# Fitting a nanobody to a rhodanese domain

A surface that mixes hydrophobic side chains with charged groups and exposed backbone poses a chemical problem: a binder must cover the nonpolar parts without leaving polar groups cut off from both water and a partner. The target here is such a surface on a rhodanese domain-containing protein from Bacteroidota, and the binder is a 119-residue nanobody. All structures and binding effects described here are inferred by computation, not observed in experiments.

Target sequence: MKELFYNNGFISGKIRSFTCGEVLNLCKAGVVLVDIREDYMNTHKAFDLPNVVSLPKSKIEQAIIPLDKKGYYILADASGLHTAPILNILSQMGYENIGGLSGGLVEWEREQMPVIVNPKEKLSGSCMCQIKYRDA

Starting nanobody: EVQLVESGGGLVQPGGSLRLSCAASGFTVNNYIMSWVRQAPGKGLEWVSYILANTDTTNYADSVKGRFTISRDNSKNTLYLQMNSLRAEDTASYYCARLAKYPGETPVWGQGTLVTVSS

Computed backbone of the complex, before any changes:
Amino acid sequence: MKELFYNNGFISGKIRSFTCGEVLNLCKAGVVLVDIREDYMNTHKAFDLPNVVSLPKSKIEQAIIPLDKKGYYILADASGLHTAPILNILSQMGYENIGGLSGGLVEWEREQMPVIVNPKEKLSGSCMCQIKYRDA
Amino acid sequence: EVQLVESGGGLVQPGGSLRLSCAASGFTVNNYIMSWVRQAPGKGLEWVSYILANTDTTNYADSVKGRFTISRDNSKNTLYLQMNSLRAEDTASYYCARLAKYPGETPVWGQGTLVTVSS
């Protein structure tokens, strides 16, 4: 994994960035895509990959991160413009193997990469039950 | 209805072994990143291990590496944590979790199972 991750991508500023094709191949190999979009953003579309974690940037800023610091992660947002500050925060917390998806979901769609539409059904049913529990 | 139910906790001596189970219903375990998280008395949550969707790729916290093994049985839709060489510092409530995959989705947690390691 380490060799595969670091033989791909490019450095932009102080962060490693990946093209859509690189992200697709890395995520098929076991790299985890971290979708940092907030719940209130336009979220009717999402990345159709096996290992995706929805972790809004506000949770990362609060250090609510259920991910191992030595794992391999690629952060993605809507357009690629907001991943760098979050990558810097994670790096300061000790996350070692991290990078960003260049161009975000916009570029992902434009490149005809896998997208799932209308994943929001979980909010209407399951979230109401969780409001009564205490677990969130 | 999505539900996670942990079992298998109990009292065990140092150096002993225990296997935790997490039975899932309402979703397919293999389609999500599944995790174990623990909370020692009076302390915050500590991530323990996760297993990736569709693969047997696993990661462990340094504190448990080589002693604990996360696994999944897709035919039973169940997640496991095999804990060997248990130490007093492993005493905690252990929670099974399904990580959120899509925006607006909330992580799903079980109610936890207590593991006490004591002489």
């Amino acid at each position: 994994m380490k060799e595969l991750f670091y033989n791909n991508g490019f450095i932009s500023g102080k962060i490693r960035s990946f093209t859509c094709g690189e992200v697709l191949n890395l995520c098929k190999a076991g790299v985890v895509l971290v979708d940092i979009r907030e719940d209130y953003m336009n979220t009717h579309k999402a990345f159709d990959l096996p290992n995706v974690v929805s972790l809004p940037k506000s949770k990362i800023e609060q250090a609510i991160i259920p991910l191992d610091k030595k794992g391999y992660y690629i952060l993605a947002d809507a357009s690629g413009l907001h991943t760098a500050p979050i990558l810097n925060i994670l790096s300061q917390m000790g996350y070692e193997n991290i990078g960003g998806l260049s161009g975000g979901l916009v570029e992902w769609e434009r490149e005809q990469m896998p997208v799932i539409v209308n994943p929001k059904e979980k909010l209407s049913g399951s979230c109401m039950c969780q409001i009564k529990y205490r677990d969130a | 209805e999505v539900q996670l139910v942990e079992s298998g906790g109990g009292l065990v001596q140092p150096g002993g072994s225990l296997r935790l189970s997490c039975a899932a219903s309402g979703f397919t375990v293999n389609n999500y990143i599944m995790s174990w998280v623990r909370q020692a008395p009076g302390k915050g949550l500590e991530w323990v291990s996760y297993i990736l969707a569709n693969t047997d790729t696993t990661n462990y916290a340094d504190s448990v590496k080589g002693r604990f093994t996360i696994s999944r049985d897709n035919s039973k839709n169940t997640l496991y944590l095999q804990m060997n060489s248990l130490r007093a510092e492993d005493t905690a409530s252990y929670y099974c979790a399904r990580l959120a995959k899509y925006p607006g989705e909330t992580p799903v947690w079980g109610q936890g199972t207590l593991v006490t390691v004591s002489s």

Numbering runs sequentially along each chain and follows no antibody scheme. In the starting model, the nanobody's CDR1 and CDR2 loops meet target G30, V32 and N51. CDR3 reaches from target V53 and P66 across to I116 and P119, while framework residues contact target D68 and K70. Each trial mutates the template, meaning the best nanobody so far, and is compared with it.

## The base of CDR2

Trial 1 tests Y50→F, and the verdict is a large predicted gain. Binder Y50 only grazes target D68, G71 and Y73, whereas F50 rests against target L67 and D68. The pose shifts, bringing binder S35 and V37 onto target P66, with S35 hydrogen-bonding to its backbone. Binder L52 leaves target G30, and the backbone of binder Y102 loses its bond to target S54. Removing the hydroxyl plausibly lets the ring settle against nonpolar atoms without burying a polar group. This variant becomes the template.

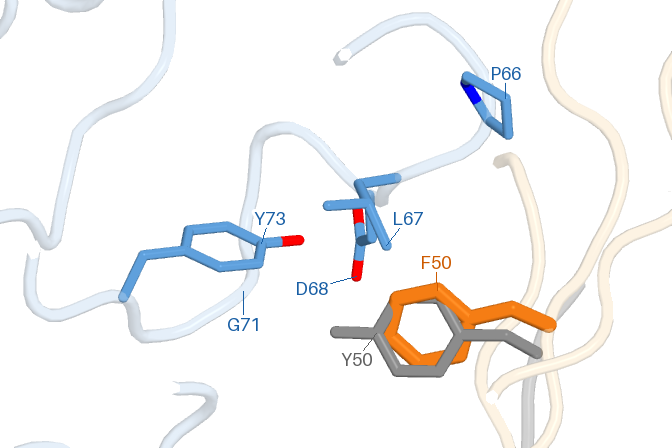
Y50→F beside target P66, L67, D68, G71 and Y73, with the old side chain gray, the new one orange and target residues blue. Throughout, dashed lines are the polar contacts of just the one model drawn; the description keeps to bonds found in a majority of the models.

## The loops along the target strands

In trial 2, with K101→E and P103→Y in place, the target is predicted to be engaged far worse than by the template. Binder K101 had brushed target V52, V53 and S54, and binder P103 had lain against target T43. The variant cannot be placed reliably, so the effects of reversing a charge and replacing a rigid proline cannot be separated.

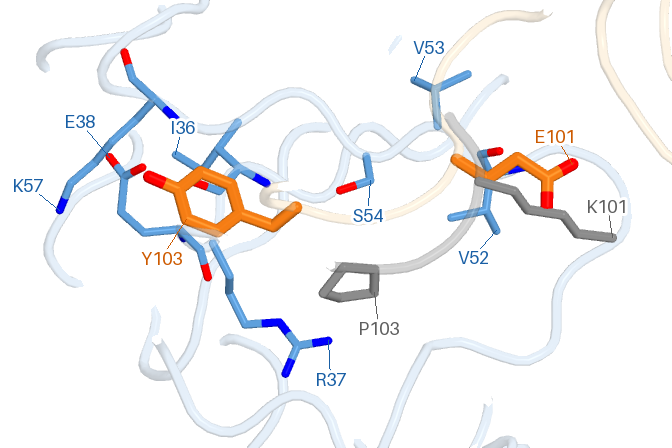
K101→E and P103→Y, laid onto the earlier design's pose, near target R37, E38, V52 and S54.

Under I33→L, in trial 3, computed binding is essentially unaffected. Both isomers touch target V32, but leucine exchanges target N51 for L67. Binder L45 and L52 gain contact with target I64 and G30, respectively, while binder W47 loses a hydrogen bond to the target P66 backbone. These changes appear to cancel, and the template keeps I33.

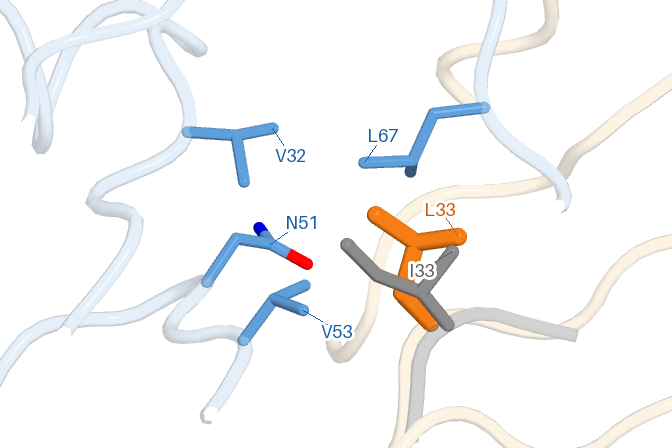
I33→L among target V32, N51, V53 and L67.

In trial 4, the modelled interface for L52→V is far worse than the template's. Valine still reaches target N51, but the pose shifts and binder S35 and V37 come away from target P66. A shorter, β-branched side chain may keep its local contact only by unseating the nanobody elsewhere.

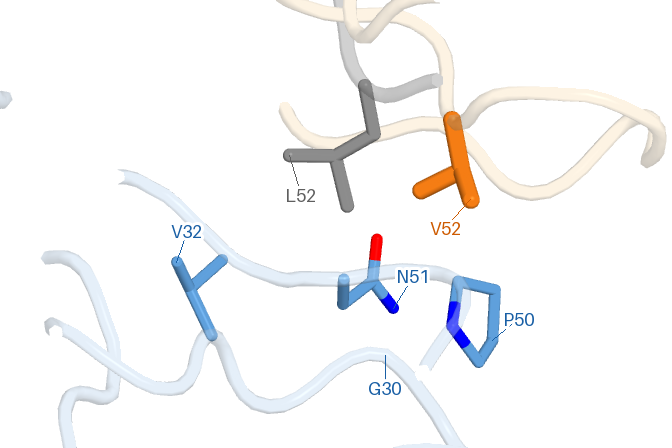
L52→V beside target G30, V32, P50 and N51.

In trial 5, L99→K loses heavily to the template on predicted affinity. Binder L99 sits in a hydrophobic patch formed by target V53, P66 and L67, and the lysine variant finds no dependable binding position. The cost of burying a charge in this patch is a likely cause.

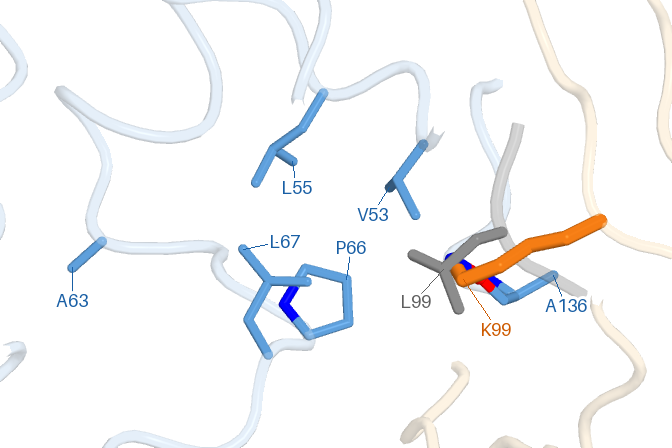
L99→K near target V53, L55, P66 and L67.

Trial 6 evaluates P103→D and returns a large predicted loss. Proline contacts target T43, whereas the aspartate variant has no well-defined placement. Repulsion from target E38 and D39 is possible, as is a loosening of CDR3.

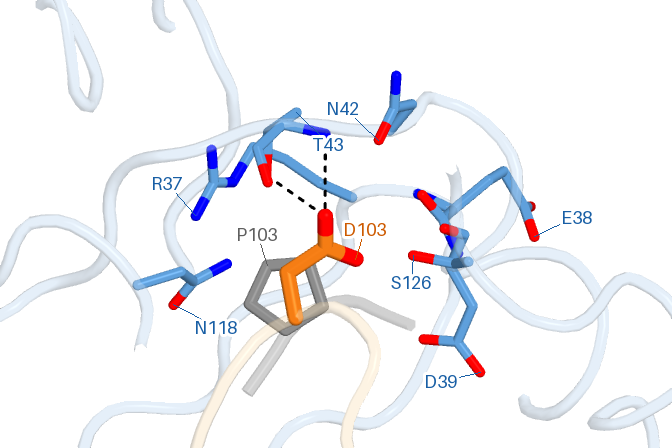
P103→D near target R37, E38, D39 and T43.

With P103→L, in trial 7, modelled engagement is far poorer than the template's. No trustworthy arrangement replaces proline's contact with target T43. Since a nonpolar replacement fails as an acidic one does, the loop probably depends on proline's compact shape or constrained backbone.

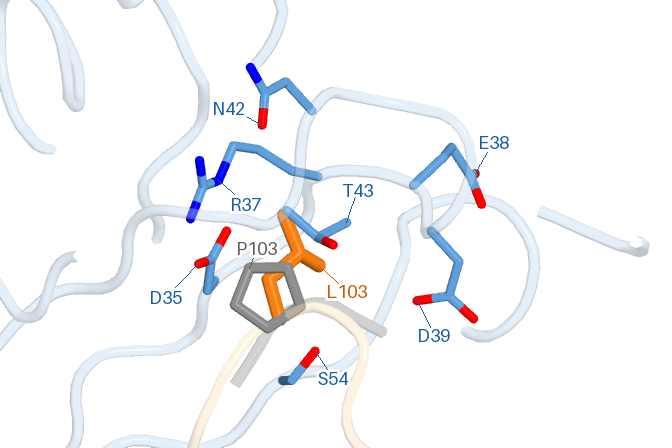
P103→L near target D35, R37, D39 and T43.

Under A100→D, in trial 8, binding is expected to be strongly disfavoured. The backbone-to-backbone hydrogen bond with target S54 survives, but the pose moves. Binder L52 gains target G30, while binder S35 and V37 lose target P66. Where the two main chains run this close, a larger, charged side chain may be hard to accommodate.

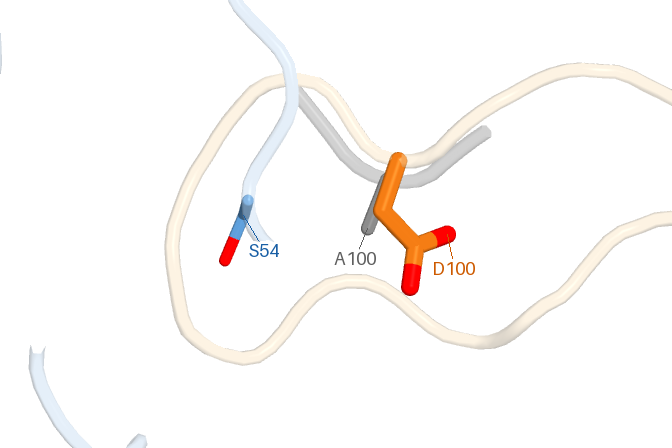
A100→D beside target S54.

In trial 9, the interface for F50→N with L99→V is predicted to be far weaker than the template's. Binder position 50 gives up target L67 and D68 and finds no stable partner. Binder V99 retains target V53 but no longer reaches P66 or L67, and the shifted pose also draws binder S35 and V37 off target P66. Both mutations remove nonpolar bulk from the same patch, so either could be responsible.

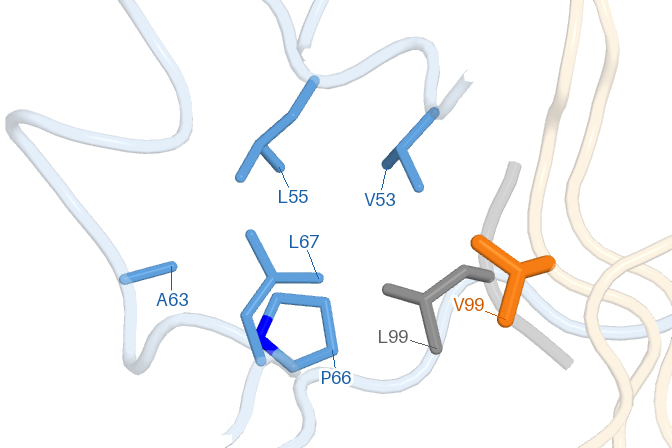
L99→V near target V53, L55, P66 and L67.

In trial 10, L52→I with E105→R falls far behind the template on computed affinity. The original residues touch target N51 and L123, respectively, and the variant cannot be positioned with confidence. The contacts do not show whether altered branching or reversed charge matters more.

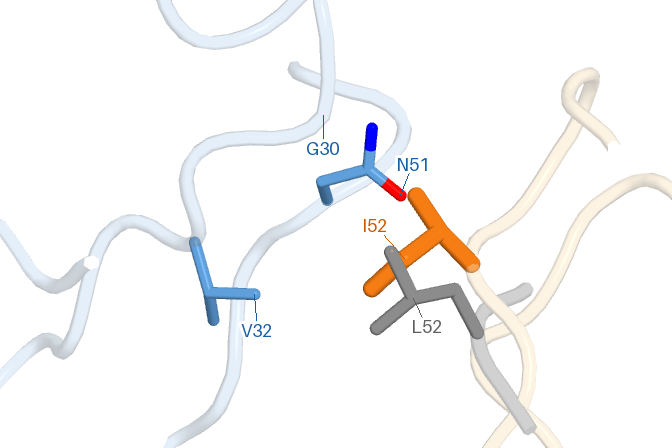
L52→I beside target G30, V32 and N51.

Trial 11 combines I33→L with N54→Y, and the verdict is a predicted gain. Binder L33 contacts target V32 and L67, with the same surrounding changes as in trial 3. Binder N54 had hardly reached target P50, whereas Y54 lies against it, and aromatic rings often pair well with proline. Because I33→L alone is neutral, the tyrosine probably supplies the benefit, although it may need the leucine alongside. Both mutations join F50 in the template.

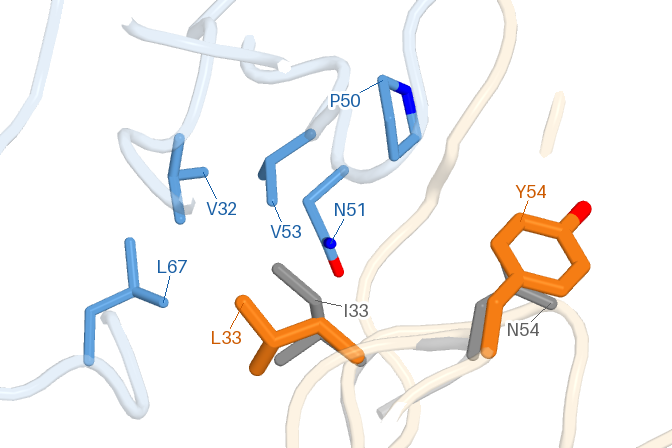
I33→L and N54→Y with target V32, P50, N51 and L67.

## CDR3 and its flank

With P107→T in place, in trial 12, the target is predicted to be engaged better than by the template. Binder P107 has no persistent contact, and T107 only skims target P66, but binder A100 now nestles against target S54. So light a direct contact hardly explains the gain, which may come from freeing the loop's backbone. T107 is carried forward.

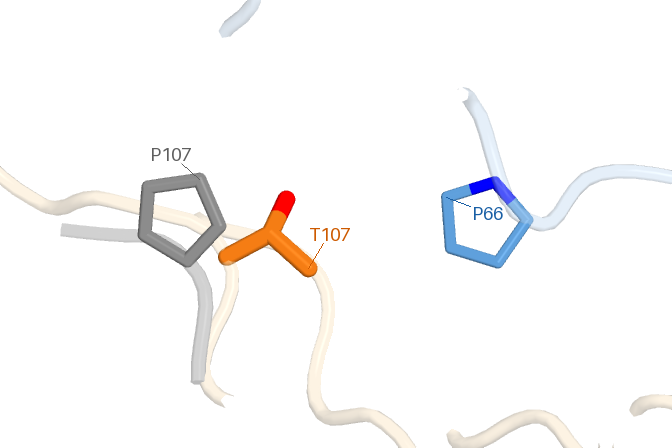
P107→T beside target P66.

Under K101→H, in trial 13, the modelled interaction is strongly disfavoured. In the current template, binder K101 lies along target V52, while the histidine variant yields no reliable complex. Lysine's long, flexible chain or its positive charge may be needed here, and histidine reproduces neither well.

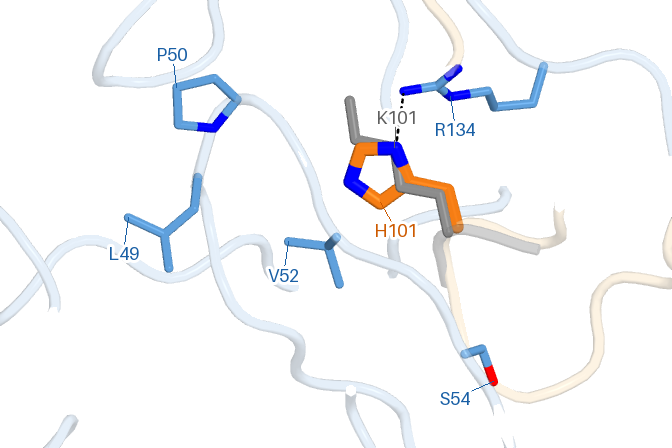
K101→H near target L49, P50, V52 and S54.

## CDR2 and the neighbouring loops

In trial 14, the computed interface for L52→E with P103→A is far worse than the template's. Binder L52 had covered target G30 and N51, and binder P103 had met target T43, but the variant's placement is uncertain. Both positions have proved sensitive on their own, so neither mutation can be singled out.

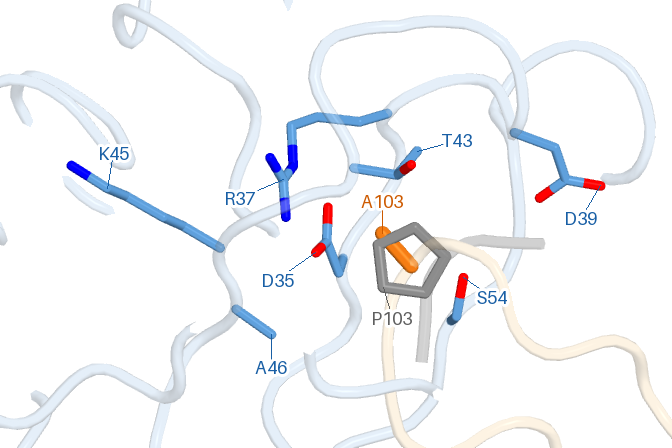
P103→A near target D35, R37, D39 and T43.

In trial 15, L33→I with Y54→R loses by a wide margin on predicted affinity. Binder I33 trades target L67 back for N51. Binder R54 keeps the contact with target P50, which binder A53 and K101 now also touch, K101 adding a hydrogen bond to its backbone. Binder S35 and V37, however, separate from target P66. The pair seems to draw the nanobody toward one side of the site at the expense of the other.

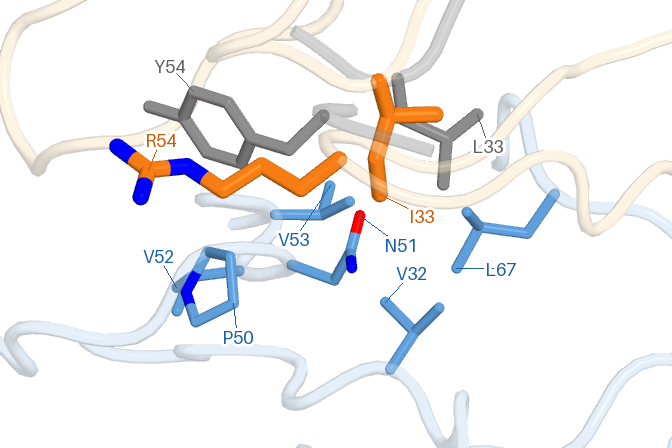
L33→I and Y54→R with target V32, P50, N51 and L67.

Trial 16 assesses L52→Y, with a large predicted loss as the result. Tyrosine keeps leucine's contacts with target G30 and N51, adds target V32 and hydrogen-bonds to the G30 backbone. Yet binder L33 loses target L67, and binder S35 loses target P66. Together with the valine result, this suggests that leucine's particular size and shape keep the wider interface seated.

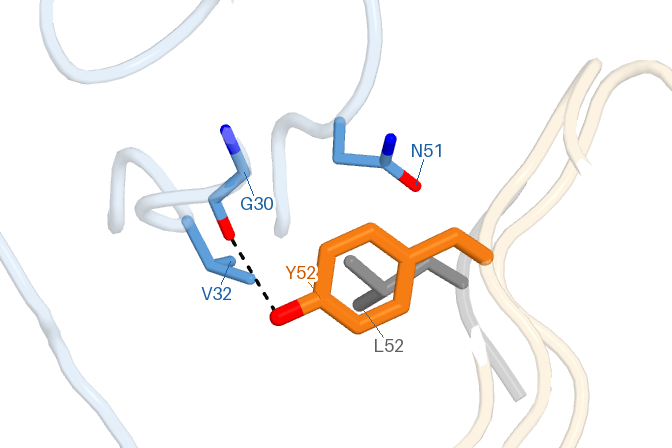
L52→Y beside target G30, V32 and N51.

With F50→M and Y102→A, in trial 17, expected binding is far weaker than the template's. Binder M50 holds target D68 but not L67. Binder A102 makes a backbone hydrogen bond to target S54 but gives up the ring's contacts with target A46, I116 and P119. Elsewhere, binder P103 gains target D35 and R37, while binder S35 and A97 lose packing against target P66. The removal of either aromatic ring could account for the loss.

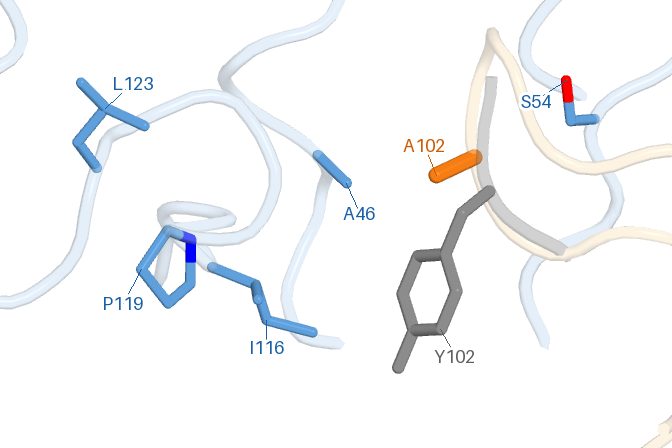
Y102→A near target A46, S54, I116 and P119.

## The whole interface

The best design is the template from trial 12, which carries I33→L, Y50→F, N54→Y and P107→T. Its interface is modelled with confidence, and it is predicted to bind far better than the starting nanobody.

Final nanobody: EVQLVESGGGLVQPGGSLRLSCAASGFTVNNYLMSWVRQAPGKGLEWVSFILAYTDTTNYADSVKGRFTISRDNSKNTLYLQMNSLRAEDTASYYCARLAKYPGETTVWGQGTLVTVSS

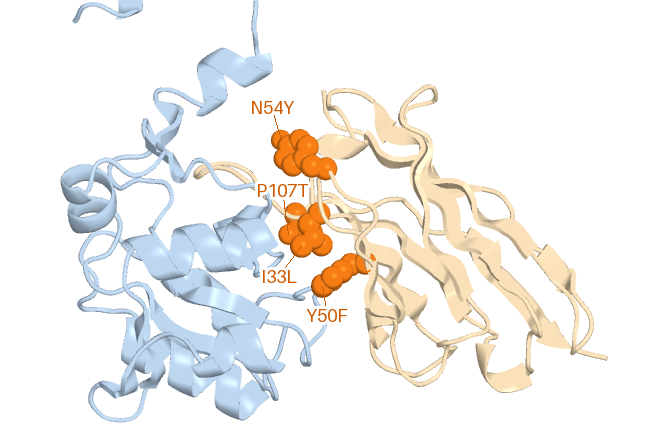
The final complex, with the target pale blue, the binder pale orange and side chains that differ from the start as orange spheres.

Above all, the predictions favour close, largely nonpolar coverage of target P66 and L67. Binder F50 and L99 provide it, together with L33, V37, W47, A97 and W109, while binder S35 hydrogen-bonds to the target P66 backbone. Phenylalanine suits position 50 much better than tyrosine, and leucine and isoleucine are about equal at position 33 when compared alone. At the polar edge, binder N59 and D62 pair with target D68 and K70, although neither is tested by mutation.

Elsewhere on the binder, the predictions favour leucine at 52 and, probably, an aromatic ring at 54 against target P50. In CDR3 they favour a small residue at 100, lysine at 101, proline at 103 and threonine over proline at 107. Binder Y102 covers target A46, I116 and P119, but its contribution is not isolated.

They argue against a charge at binder position 99 or 100, a change of size at 52, and replacement of P103. New contacts are not sufficient in themselves: several variants add them while binder S35 slips off target P66, and each is predicted to bind far worse.